# Designing a nanobody against a fibronectin type-III domain

The target is a fibronectin type-III domain-containing protein from Amniota.

Target sequence: GYIDRPKGLAFTAVDVDSIKIAWESPQGQVTGYRVTYSTPEDGIQELFPAPDGEDDTAELHGLRPGSEYTVYIVALHNDLESLPLIGTQTTGIHEIMSPGGHDSCSFL

Starting nanobody, numbered sequentially like the target: QVQLVESGGGLVQAGGSLRLSCAVSGRTFSIGDMGWFRQAPGKEREFVAGIRLDSGKTYVADSAKGRFTISRDNAKNSVYLQMDSLKPEDTALYYCAAYDDDDATGIFTASTADYWGQGTQVTVSS

All structures and effects on binding described here are computed predictions, not laboratory measurements.

## The CDR2 and CDR3 contacts

What happens when the nanobody takes S55Y, Y59E and F108I together? In CDR2, Ser55 hydrogen-bonds to target Glu24, while Tyr59 rests against target Gly8, Ala10, Ala22 and Trp23 and bonds to the Glu24 backbone. In CDR3, Phe108 touches target Ala10 and pairs its backbone with Leu9.

The design ranks far worse, with no reliable binding pose. A carboxylate may suit Tyr59's largely nonpolar patch poorly, though any of the mutations could be responsible.

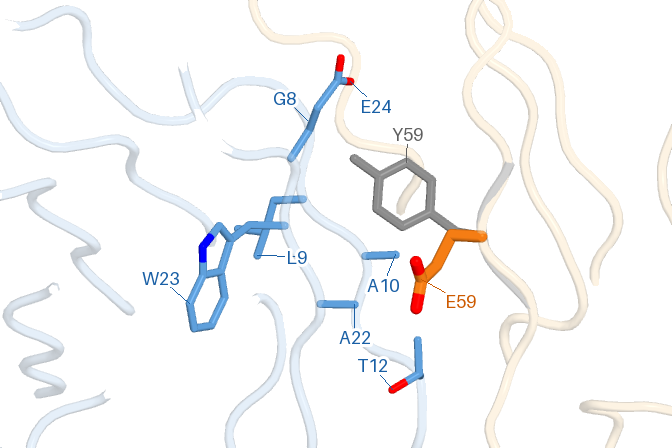
Y59E overlaid on the earlier pose near target Ala10, Ala22 and Glu24, with the old side chain gray, the new one orange and the target blue. Here and below, any dashes link polar atoms that lie close in one sampled model; the text counts only contacts that most of the models share.

How about S55R, I107K and F108Q, which replace the binder's Ser55 and Phe108 along with Ile107, a contact of target Leu85? This also ranks far worse, and its placement is uncertain. Putting polar groups where hydrophobic ones met the target is a plausible cost.

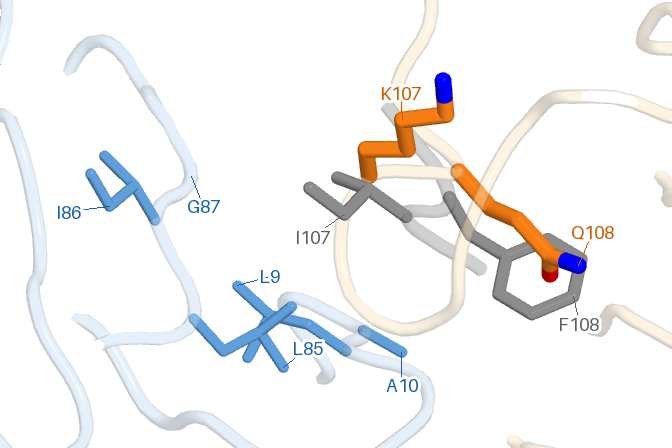
I107K and F108Q overlaid on the earlier pose beside target Leu9, Ala10 and Leu85.

What does I107V do alone, trimming a carbon from the side chain against target Leu85? It ranks better and becomes the current lead. Val107 touches both Leu9 and Leu85 of the target, and binder Arg52 gains a hydrogen bond to the backbone of target Lys7. The shorter side chain may let the loop settle closer.

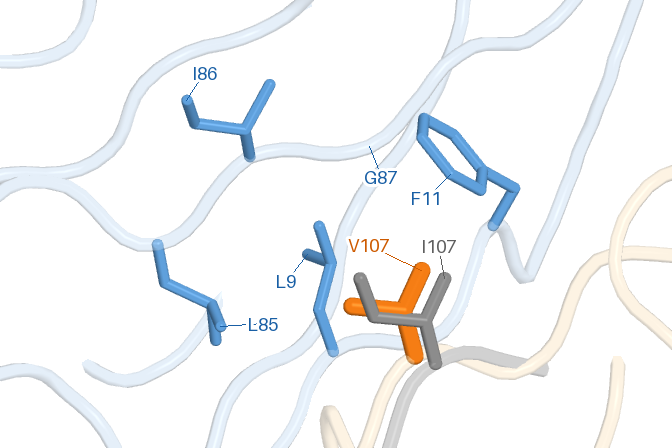
I107V with target Leu9, Phe11 and Leu85.

With Val107 in place, how do S55F, Y59V and F108L fare, replacing residues that meet target Glu24, the Ala22 patch and Ala10, respectively? The result ranks far worse. Phe55 finds no lasting contact, Val59 reaches only target Ala10, and Leu108 keeps just its backbone bond. Arg52 also loses target Lys7. The thinner CDR2 contact is a likely cause.

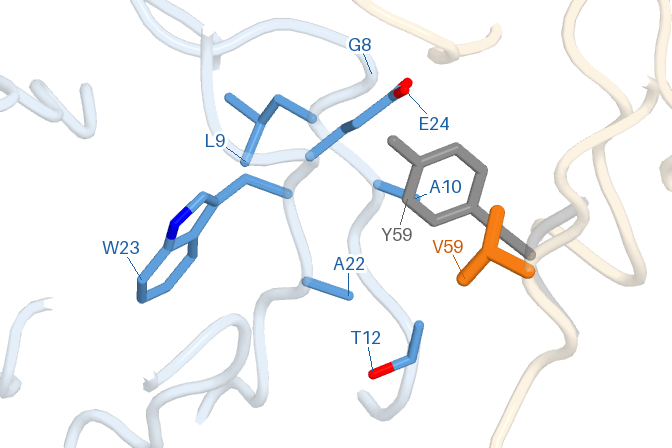
Y59V facing target Gly8, Ala10, Ala22 and Trp23.

## Around the target's Lys7–Phe11 strand

Binder Arg52 forms a salt bridge with target Glu24 besides its bond to Lys7, Gly106 pairs with the target Leu9 backbone, and Thr109 lies against target Phe11. What follows from R52K, G106Y and T109S?

The design ranks far worse. Tyr106 makes backbone bonds to target Gly8 and Leu9, and Ser109 and Ser111 bond to target Thr88. However, Lys52 only grazes target Gly8 and Glu24, and Ser55 loses its bond. The new bonds probably cannot repay the weakened hold on Glu24.

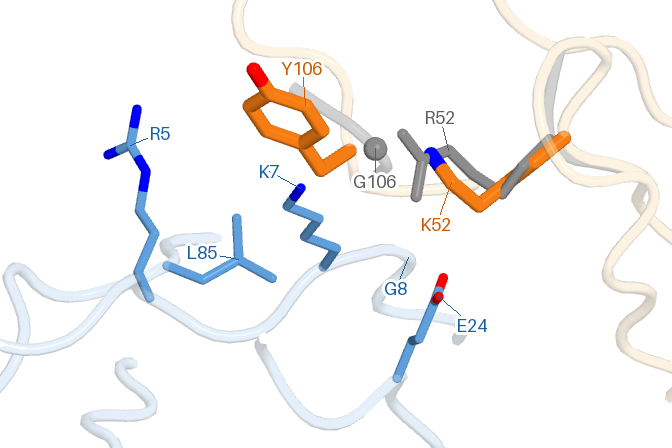
G106Y and R52K near target Lys7, Gly8 and Glu24.

What about F108W, enlarging the ring that touches target Ala10? It ranks far worse. Trp108 keeps the backbone bond to target Leu9 and covers Gly8 as well as Ala10, while binder Thr105 gains a backbone bond to Gly8. Arg52 loses its bond to target Lys7. The bulky indole may shift its neighbors, but the contacts do not fully explain the drop.

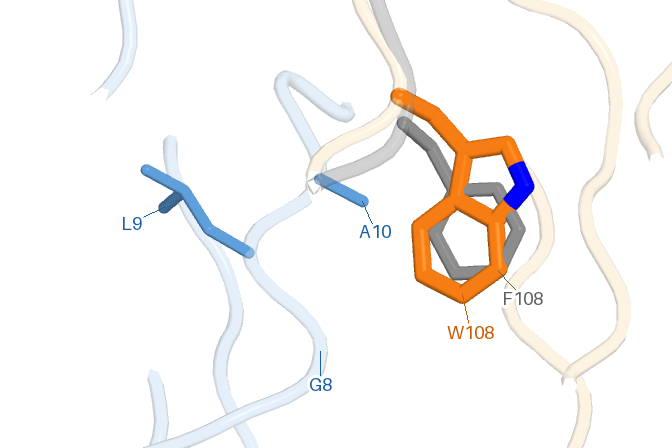
F108W beside target Gly8, Leu9 and Ala10.

## The Ala22 patch and the neighboring CDR3 loop

How does Y59N fare, exchanging the ring that spans target Gly8, Ala10, Ala22 and Trp23 for a small amide? It ranks far worse, leaving no dependable pose. This mutation stands alone, so it shows that position 59 matters. Asparagine can hydrogen-bond, but presumably cannot cover the surface as tyrosine does.

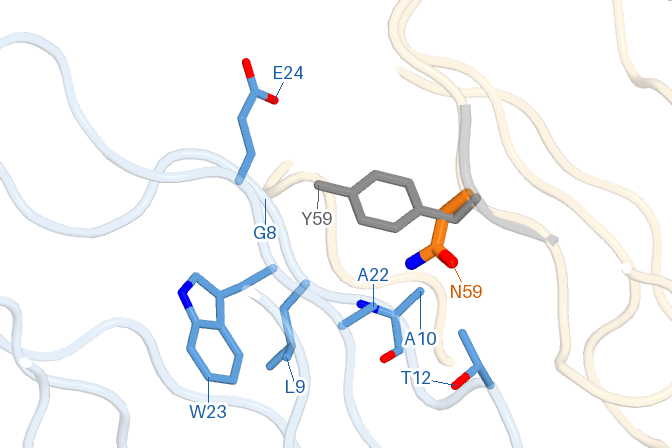
Y59N overlaid on the earlier pose near target Ala10, Ala22 and Trp23.

Binder Gly106 and Phe108 pair with the target Leu9 backbone, and Val107 between them touches target Leu9 and Leu85. What comes of G106K, V107Y and F108R? The design ranks far worse, with no settled placement. Added bulk and positive charge may both disturb this close approach.

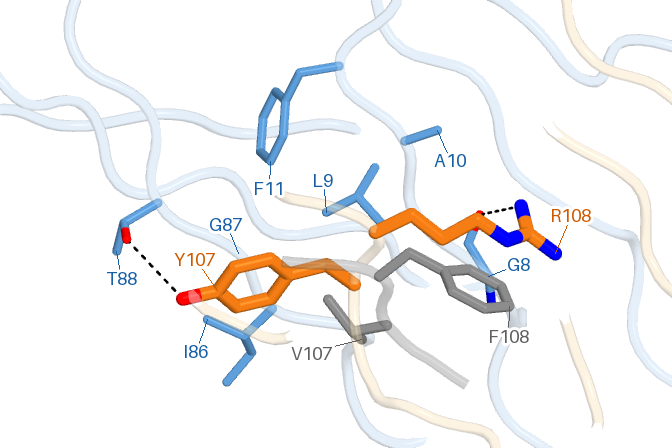
V107Y and F108R near target Leu9, Ala10 and Ile86.

What do K57W, G106S and T109Y do to binder positions touching target Glu24, Leu9 and Phe11, respectively? Together they rank far worse. Trp57 reaches target Trp23, Glu24 and Asp56, Ser106 keeps the backbone pairing, and Tyr109 adds packing and hydrogen bonds with target Thr88. Meanwhile, Arg52 loses target Lys7 and Val107 loses Leu85. Larger side chains may gain their contacts by displacing others.

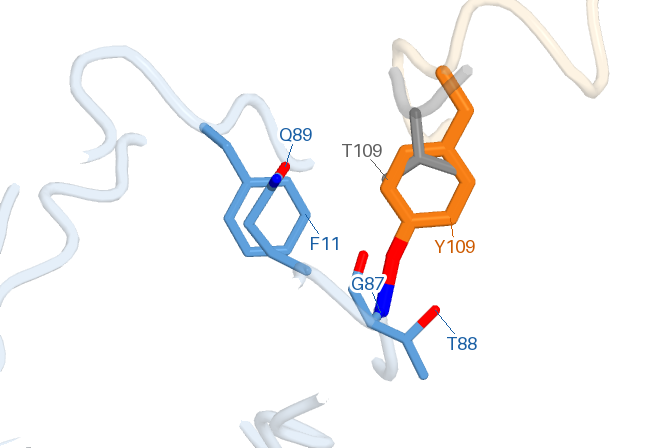
T109Y with target Phe11, Gly87 and Thr88.

Binder Thr58 and Ala104 make no persistent target contact, while Phe108 touches Ala10 and bonds to Leu9. Where do T58K, A104G and F108L lead?

This design ranks better, and all three mutations pass into the current lead. Lys58 and Gly104 remain out of steady contact, and Leu108 keeps the backbone bond without packing on target Ala10. Binder Lys57 gains a salt bridge with target Asp56, while Tyr59 loses its bond to the Glu24 backbone. A small shift in the loops may explain the gain. F108L also appeared in a design that ranked far worse, so it cannot take the credit alone.

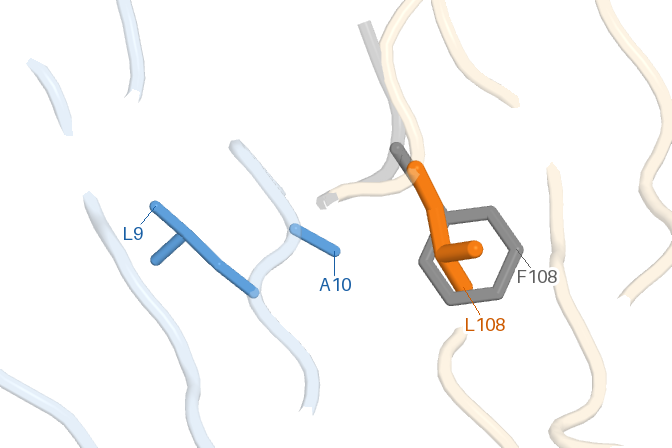
F108L beside target Leu9 and Ala10.

## Target Glu24 and the backbone pairing

In the current lead, Arg52 touches target Gly8 and joins Ser55 in holding Glu24, while Leu108 bonds to target Leu9. What is the effect of R52N, S55R and L108P? The design ranks far worse and has no trustworthy pose. Asparagine cannot form the salt bridge, and proline lacks a backbone NH to donate, so either could contribute.

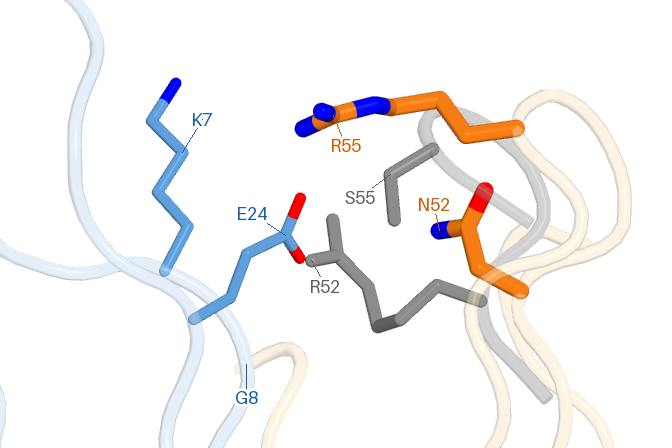
R52N and S55R overlaid on the earlier pose near target Lys7, Gly8 and Glu24.

What if R52K, Y59D and T105V replace the arginine bridging to target Glu24, the tyrosine on the Ala22 patch and the threonine whose backbone bonds to target Gly8? The combination ranks far worse, without a credible pose. Losing the ring is a likely factor, given Y59N, and aspartate would also bring negative charge near target Glu24.

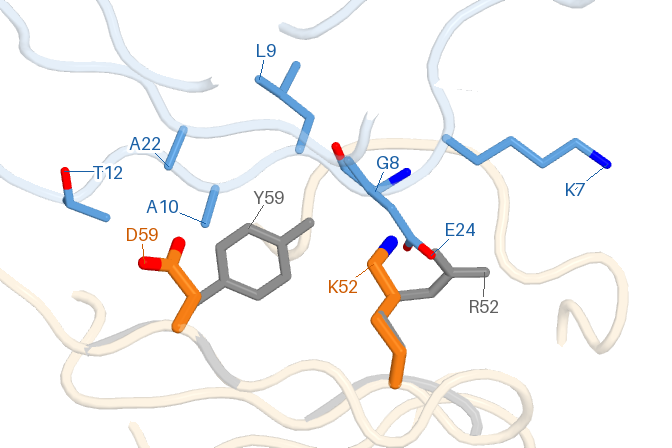
Y59D and R52K overlaid on the earlier pose near target Gly8, Ala22 and Glu24.

Binder Gly106 and Val107 meet target Leu9, and Thr109 meets Phe11. How do G106Y, V107L and T109I perform? They rank far worse, and the binder's position is unresolved. All three add bulk, which may crowd the paired backbones.

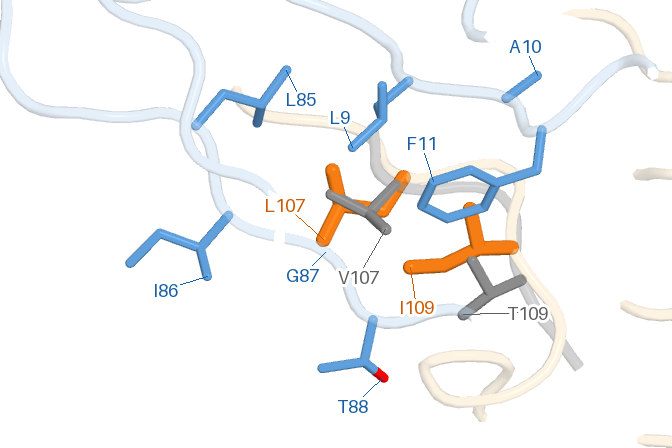
V107L and T109I near target Leu9, Phe11 and Leu85.

Leu108 holds the target through its backbone bond to Leu9, so what does L108Y change? It ranks worse than the current lead. Tyr108 keeps that bond and packs against target Gly8 and Ala10. Elsewhere, Arg52 touches target Lys7, Tyr59 regains its Glu24 backbone bond, and Gly106 bonds to target Gly8. These additions do not explain the decline, although the result echoes F108W in suggesting that extra bulk is unwelcome here.

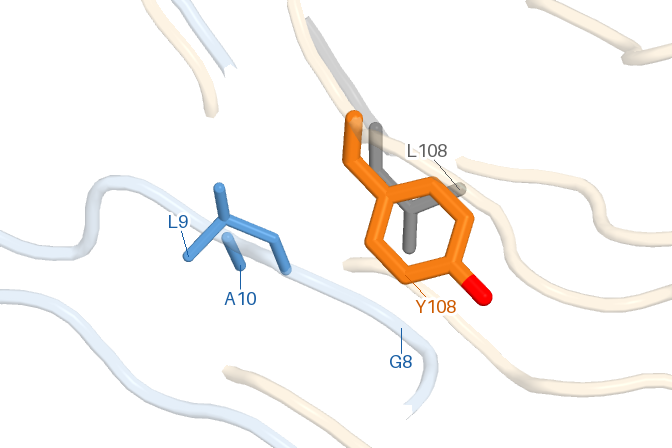
L108Y beside target Gly8, Leu9 and Ala10.

## The acidic pair, target Glu24 and Asp56

Binder Ser55 bonds to target Glu24, Lys57 lies against Glu24 and bridges to Asp56, and Ser111 just brushes target Thr88. What happens with S55F, K57A and S111T? The design ranks far worse, yielding no reliable pose. Stripping polar partners from the two carboxylates seems a likelier cause than the mild change at 111.

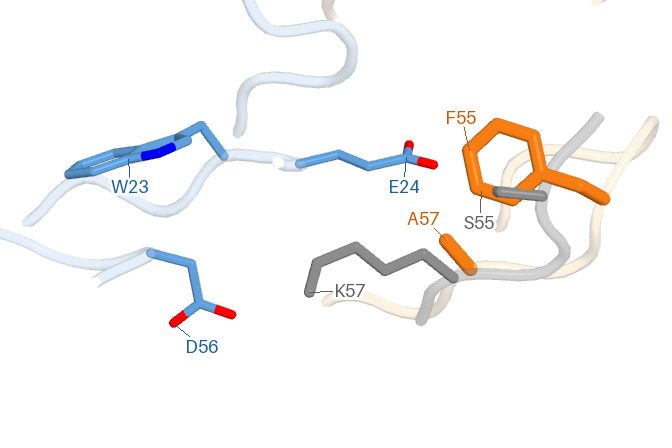
S55F and K57A overlaid on the earlier pose near target Trp23, Glu24 and Asp56.

How do K57S, Y59W and T109M compare, replacing the binder's contacts with the target's acidic pair, Ala22 patch and Phe11? They rank far worse. Ser57 hydrogen-bonds to target Glu24 but gives up the Asp56 salt bridge. Trp59 covers the old patch plus target Glu24, and Met109 extends from target Phe11 to Gly87 and Thr88. The lost charge pair or the added bulk may outweigh the wider coverage.

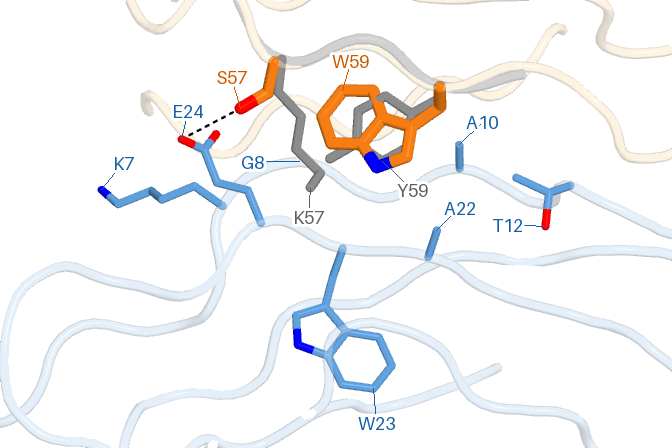
Y59W and K57S near target Ala22, Trp23 and Glu24.

## What the target wants

The best design carries T58K, A104G, I107V and F108L. It ranks far better than the start, and its interface is predicted with confidence.

Final sequence: QVQLVESGGGLVQAGGSLRLSCAVSGRTFSIGDMGWFRQAPGKEREFVAGIRLDSGKKYVADSAKGRFTISRDNAKNSVYLQMDSLKPEDTALYYCAAYDDDDGTGVLTASTADYWGQGTQVTVSS

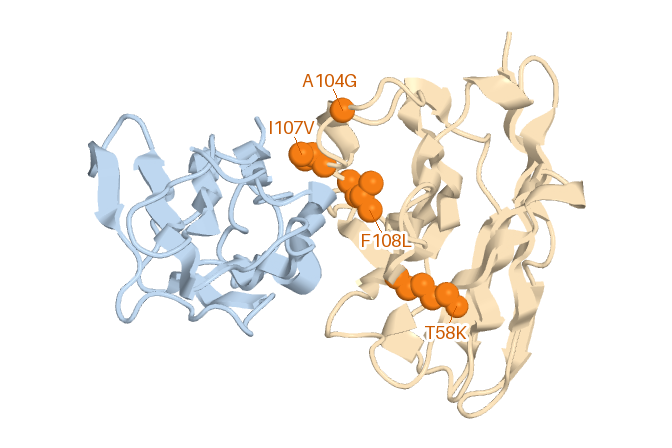
The final complex, with the target pale blue, the binder pale orange and side chains that differ from the start as orange spheres.

In CDR2, the predictions favor Tyr59 across target Gly8, Ala10, Ala22 and Trp23. They also favor polar partners for the target's acids: Arg52 and Ser55 for Glu24, and Lys57 for Asp56. Those three were only changed in combinations, so their individual importance is less certain.

In CDR3, the favored arrangement bonds the backbones of Thr105, Gly106 and Leu108 to target Gly8 and Leu9. Side chains stay modest, with glycine at 106, valine at 107, leucine at 108 and Thr109 against target Phe11. In the framework, Phe47 packs on target Ala10 and Thr12, and Asp62 bonds to Thr12 and bridges to Lys20, though neither was varied.

The predictions argue against small or acidic residues at 59, removing Glu24's partners, tryptophan or tyrosine at 108, and bulk or charge along positions 106–109. On this surface, they favor a close fit over additional contacts.